Engineer: An aspartate stands out beside a patch of alanines and methionine on the target, the Gfo/Idh/MocA-like oxidoreductase C-terminal domain-containing protein from Sphaerisporangium melleum. The binder is a 69-residue minibinder.

Target sequence: MCWTVSRPTGTLPAIADVAGLLSRSGDFTVQELDIAEGPLGYEQEAVVFFEMANDGFFLFQSPGSYIGESPILRSLSLAGCSWNVTWTGSLYASHFSYAETGGIVFTWKGFAGHHAPKPQILEPALTEVEAVYQECQASSIPFDLAAMMAAVDLMSGQGFPLNWAEGARPALIISDPLPRSA

Starting design: TIARLENRIIVILEIYARSGSGSFSEIIDYVEQEIEDLEEEDDNPEGVEILKSVLERLEELYEKFEEEQ

A model of the two together, with the target as the first chain:
């Protein structure tokens, strides 16, 4: 599962412009899809849920993590900022990425991660989780993931909506997605 | 603050269950097991309270999901 938020400064792109960043040909369709009604997408398709707002947008995939790949995240940040939270393989294998103006500023792999220092800008979102969870672990409950989603909300002003998964949502159907990195 | 953390955990777990990446029954079992482990350790009463609230909500969402089937 993969959640990407974009906050461009200036003119908000149209959905066709966003699809152009996600597709080799720029070809796409839009459908209302329920995430509970599978399968979502075919072998060569990308299915990307989207929500457009006045000051930005977000993208969501399940299954898949295509919208969290570094080239995509950098492209979505060219006019401002972008954030990504990715769940790879389990609720406990998550990572957070932040990009500005075409560059990845940092990544964070959660409380058990030690690859890079925790950025100071994350402290307000993480303090709430740490005060309650006390490094209990990422083995059964997705506290790291909840903290990453809180960080996106605090930094961007875009939270993941409650009850989002309880109905059909608009999705891009991209028949010619960009090649995945190896 | 505590309510916001509960809501984020619930959103994540509902998406995971509804997308077919897991199931409501598996996720409920995981939350029940974590509650039992924390109660046995007896060093995180706030964590236990949060997870019990999460569990109650997940059971409601599970019933709702089954009615939709």
């Amino acid at each position: 599962m993969c959640w990407t938020v974009s906050r461009p400064t200036g003119t908000l792109p149209a959905i066709a412009d966003v699809a152009g960043l996600l597709s080799r040909s720029g070809d796409f369709t839009v459908q209302e899809l329920d995430i509970a009604e599978g399968p979502l997408g075919y072998e060569q398709e990308a299915v990307v849920f989207f929500e457009m707002a006045n000051d930005g947008f977000f993208l969501f995939q399940s299954p898949g993590s295509y919208i969290g790949e570094s080239p995509i995240l950098r492209s979505l940040s060219l006019a401002g900022c972008s954030w990504n939270v990715t769940w790879t393989g389990s609720l406990y294998a998550s990572h957070f990425s932040y990009a500005e103006t075409g560059g990845i500023v940092f990544t964070w792999k959660g409380f058990a991660g030690h690859h890079a220092p925790k950025p100071q800008i994350l402290e307000p979102a993480l303090t709430e989780v740490e005060a309650v969870y006390q490094e209990c672990q990422a083995s059964s409950i997705p506290f790291d993931l909840a903290a990453m989603m809180a960080a996106v909300d605090l930094m961007s002003g875009q939270g993941f909506p409650l009850n989002w998964a309880e109905g059909a949502r608009p999705a891009l159907i991209i028949s010619d997605p960009l090649p995945r990195s190896a | 603050t505590i309510a916001r953390l509960e809501n984020r955990i619930i959103v994540i777990l509902e998406i995971y269950a509804r997308s077919g990446s897991g199931s409501f029954s598996e996720i409920i079992d995981y939350v029940e097991q974590e509650i039992e482990d924390l109660e046995e350790e007896d060093d995180n009463p706030e964590g236990v309270e949060i997870l019990k609230s999460v569990l109650e909500r997940l059971e409601e969402l599970y019933e709702k999901f089954e009615e939709e089937q």

Analyst: All structures and binding effects here are computed rather than measured, so they may be mistaken.

Engineer: What does R to L at position 8, in the binder's first helix, do?

Analyst: R8 lies against the target's A146 and A150 and forms a salt bridge with that aspartate, D153. The replacement is expected to enhance affinity. Leucine keeps both alanines and adds M149, probably suiting this nonpolar patch, while the binder's R4 takes up contact with D153. This becomes the working design.

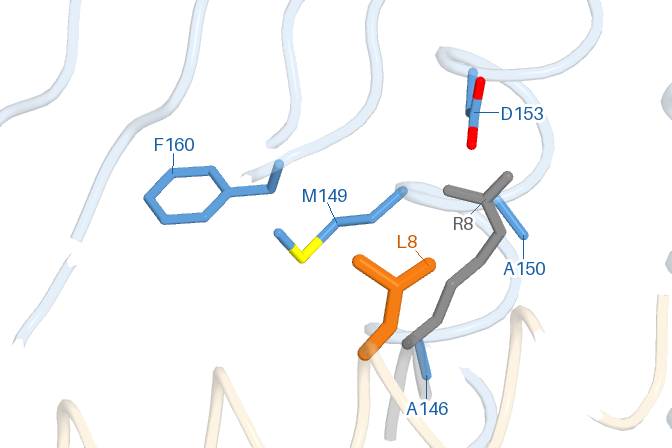
R to L at position 8 near target A146, M149, A150 and D153, with the old side chain gray, the new one orange and target residues blue. Only one of the repeated predictions is pictured each time, with dashes for its possible hydrogen bonds; the discussion ignores those that don't recur across predictions.

Engineer: And I to V at position 9 with I to L at position 15?

Analyst: I9 touches the target's I141 and F143, and I15 its M1, F60, F160 and W164. Predicted affinity is essentially unchanged. V9 trades I141 for P142, and L15 adds A165. Both stay hydrophobic, which may explain the tolerance, but neither is kept.

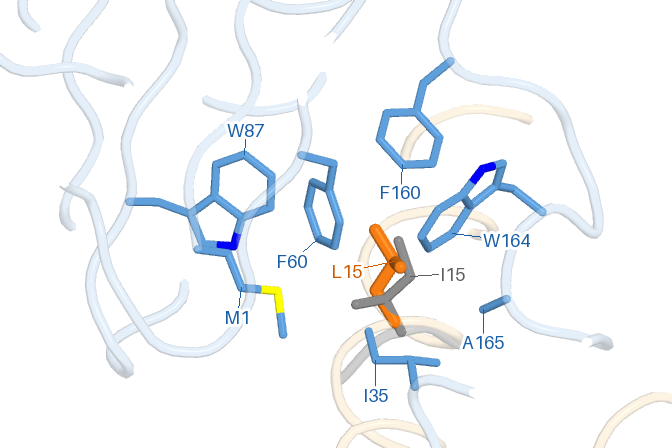
I to L at position 15, with target M1, F60, F160 and W164.

Engineer: How about E to K at position 14?

Analyst: E14 rests on the target's A165, close to the like charge of E166. This variant scores far below the working design, with no reliable binding pose. Lysine looks complementary to E166, so the contacts don't explain it. Crowding of positive charge with the binder's R18 is one possibility.

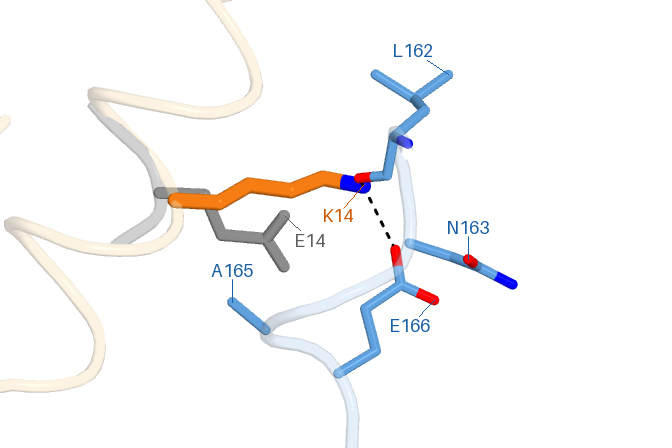
E to K at position 14, near target A165 and E166.

Engineer: What about R to E at position 4 plus K to R at position 64?

Analyst: R4 touches the target's A150 and L154 and pairs with D153, while K64, in the third helix, pairs with E166. Predicted affinity decreases. R64 preserves its salt bridge, but E4 puts an acid beside D153. That repulsion is the likelier cause, though neither replacement appears alone.

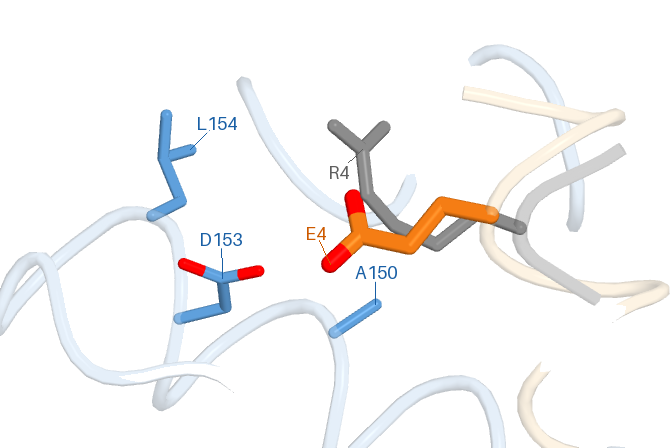
R to E at position 4, with target A150, D153 and L154.

Engineer: Suppose it is E to L at position 14?

Analyst: That removes the glutamate near the target's A165 and E166, and is predicted to impair binding. L14 still touches A165, while the binder's R18 leaves it for the target's D34 and A36. Glutamate may help position R18, which would also fit the lysine result.

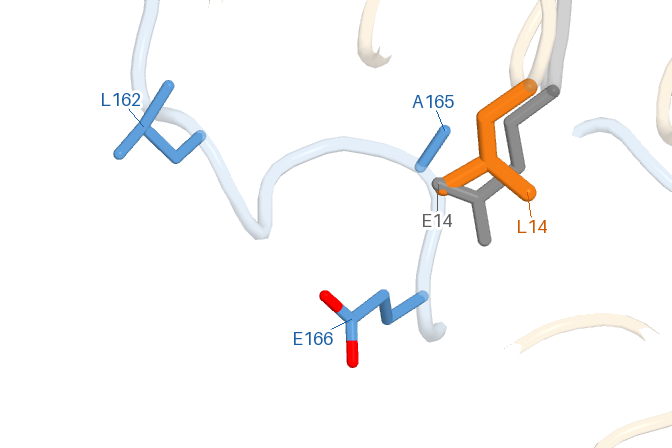
E to L at position 14, with target L162, A165 and E166.

Engineer: What happens with L to D at position 5?

Analyst: L5 nestles among the target's V132, A146 and A147. The replacement is predicted to be severely damaging, and the model cannot place the binder with confidence. Burying a charge among nonpolar side chains is probably too costly.

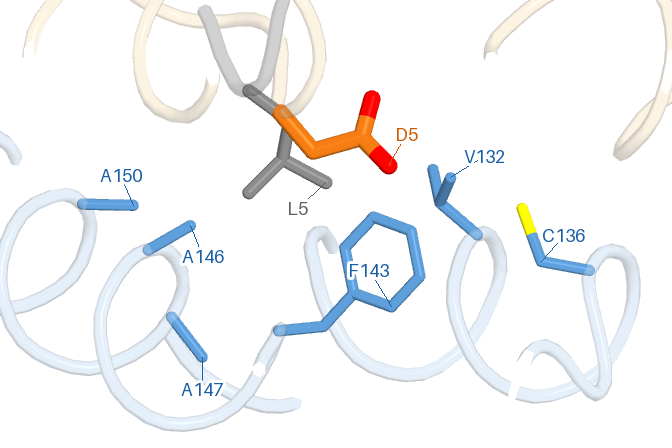
L to D at position 5, amid target V132, A146 and A147.

Engineer: And L to V at position 5, together with L to E at position 51?

Analyst: L5 fills that same patch, and L51, in the third helix, covers the target's I141 and F143. Predicted affinity decreases sharply, again without a trustworthy pose. Valine may be too short, or glutamate too polar, and the pairing leaves this unresolved.

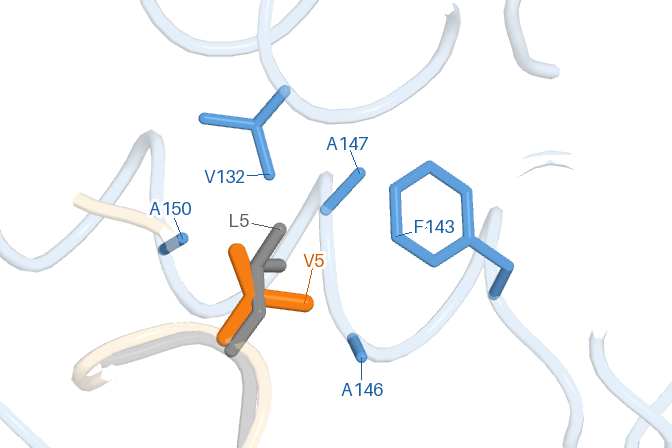
L to V at position 5, with target V132, F143 and A146.

Engineer: What does R to G at position 18 do?

Analyst: R18 leans on the target's A165, near the end of the binder's first helix. The variant is expected to reduce affinity greatly, and its placement is uncertain. One contact hardly explains that, but glycine may also loosen the helix.

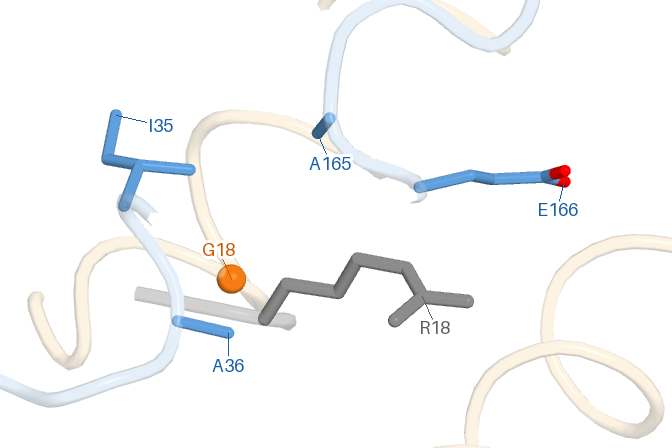
R to G at position 18, near target A36, A165 and E166.

Engineer: How about Y to Q at position 16 with N to A at position 44?

Analyst: Y16 contacts the target's M1 and L91, while N44, in a loop, only grazes E135, C136 and Q137. The pair is predicted to improve binding. Q16 meets W87, A44 settles against E135, and the binder's Y30 gains hydrogen bonds to the backbone of target S140 and I141. The smaller residues may allow better seating, though neither can be credited alone. Both join the working design.

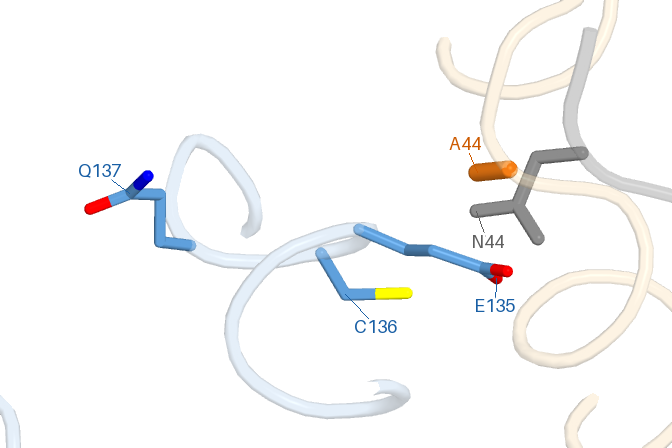
N to A at position 44, with target E135, C136 and Q137.

Engineer: And T to M at position 1?

Analyst: T1 hydrogen-bonds to the target's E128 and touches V129 and L154. The replacement is predicted to be tolerated, with no clear gain. Methionine adds target A125 and A150 but loses those hydrogen bonds, perhaps an even trade. Threonine stays.

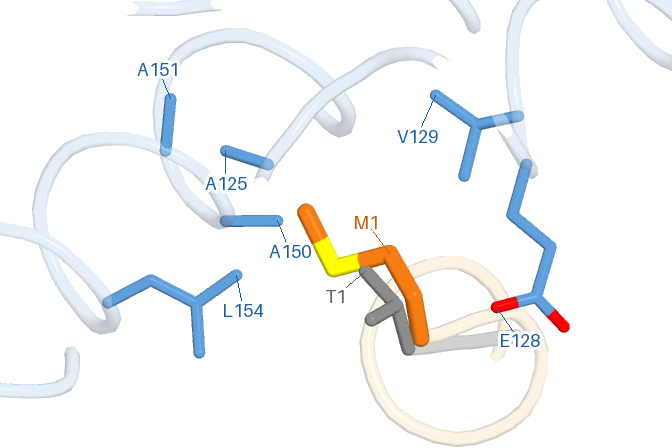
T to M at position 1, with target A125, E128, V129 and L154.

Engineer: What about P to N at position 45?

Analyst: P45 begins the third helix and just brushes the target's E135. This variant scores below the working design. N45 hydrogen-bonds to the backbone of E135, but the binder's A44 loses contact there. Proline's rigidity may matter more than the added bond.

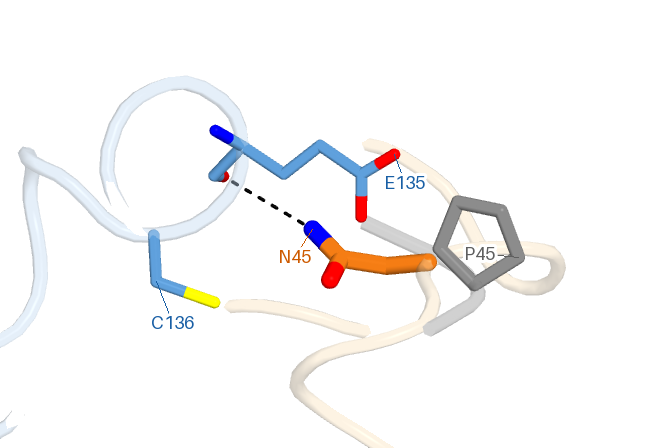
P to N at position 45, beside target E135 and C136.

Engineer: Suppose E to S at position 14 comes with G to Y at position 47?

Analyst: E14 touches the target's A165 and E166, and G47, in the third helix, makes a backbone hydrogen bond to E135. Together they are expected to reduce affinity. S14 scarcely reaches A165. Y47 contacts target V132, C136, S139 and I141, yet the binder's L5 and I9 lose some packing. The ring may act as a wedge, but losing E14 could be enough.

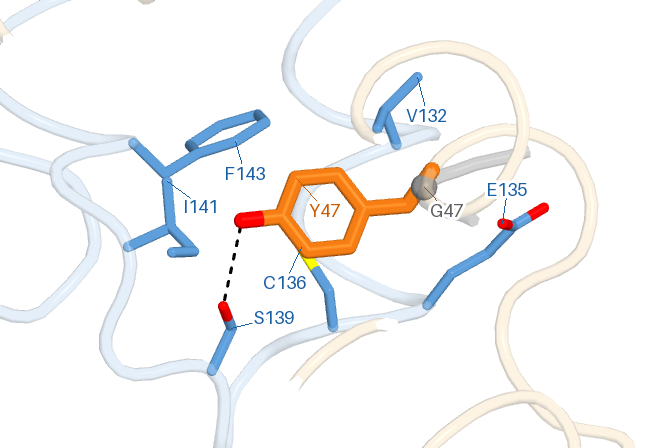
G to Y at position 47, with target V132, C136, S139 and I141.

Engineer: And E to H at position 34 with L to N at position 61?

Analyst: E34, in the second helix, hydrogen-bonds to the target's S139 and S140, while L61 skims E166. The combination is predicted to be damaging. H34 keeps only the hydrogen bond to the S140 backbone, and N61 remains marginal. Glutamate may suit the serines better, or asparagine may weaken the binder's helix.

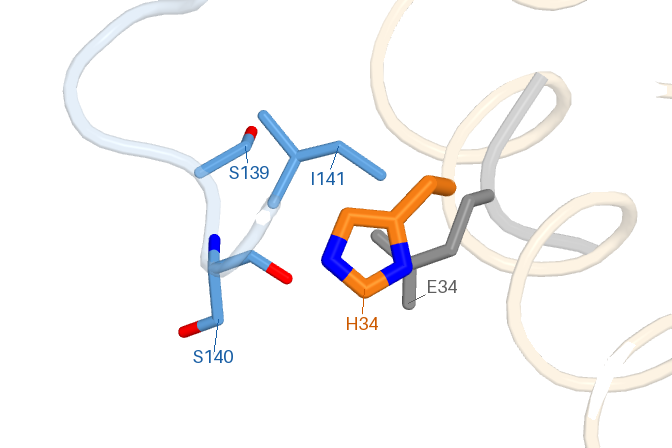
E to H at position 34, with target S139, S140 and I141.

Engineer: What does L to Y at position 8 do?

Analyst: L8 covers the target's A146, M149 and A150. With tyrosine, predicted affinity increases. Y8 keeps all three and hydrogen-bonds to D153 and the backbone of F160. It seems to combine leucine's nonpolar packing with a polar link to D153, such as arginine offered. It enters the working design.

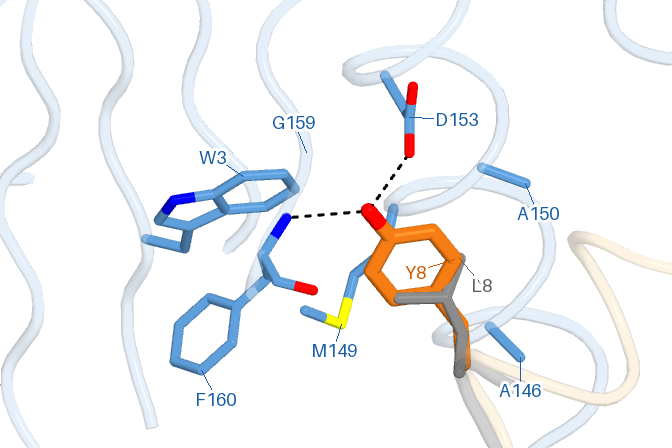
L to Y at position 8, with target A146, M149, D153 and F160.

Engineer: How about E to L at position 46?

Analyst: E46, in the third helix, touches the target's V132 and makes a backbone hydrogen bond to E135, despite their like charges. The replacement is predicted to impair binding. L46 contacts E135 and C136 but loses that bond, and the binder's I2 and L5 leave target V129. This shift may outweigh any relief of repulsion.

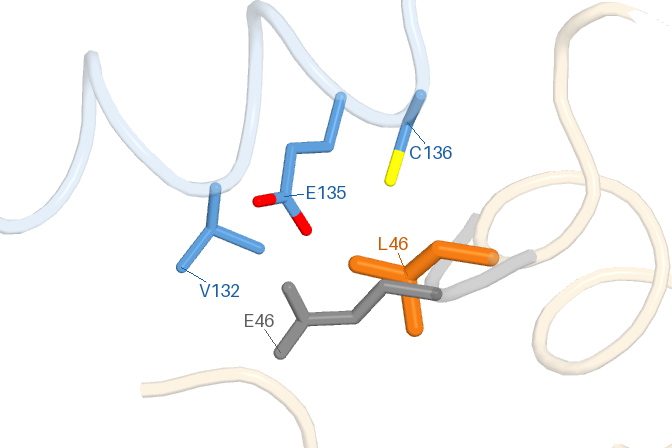
E to L at position 46, with target V132, E135 and C136.

Engineer: Which design comes out best overall?

Analyst: The one carrying Y8, Q16 and A44. It has a confidently modelled interface and is predicted to bind far better than the start.

Final design: TIARLENYIIVILEIQARSGSGSFSEIIDYVEQEIEDLEEEDDAPEGVEILKSVLERLEELYEKFEEEQ

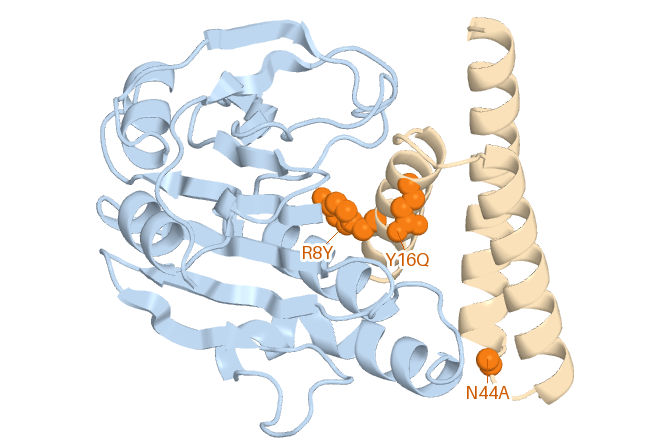
The final complex, with the target pale blue, the binder pale orange and side chains differing from the start as orange spheres.

Engineer: So what does this target want from a binder?

Analyst: The predictions favor a nonpolar face on the first helix. Binder L5, I9, I12 and I15, supported by L51, cover the target from V132 and F143 across to F160. Position 8 does best with tyrosine, which packs on that surface while hydrogen-bonding at its edge.

Around this core, they favor binder R4 and K64 opposite target D153 and E166, and binder Y30 and E34 along the S139 to I141 loop. They also favor Q16 with A44, and retaining E14, R18, P45 and E46. They argue against acids in the nonpolar patch or beside D153, glycine at position 18, and removing a glutamate merely because a like charge lies nearby.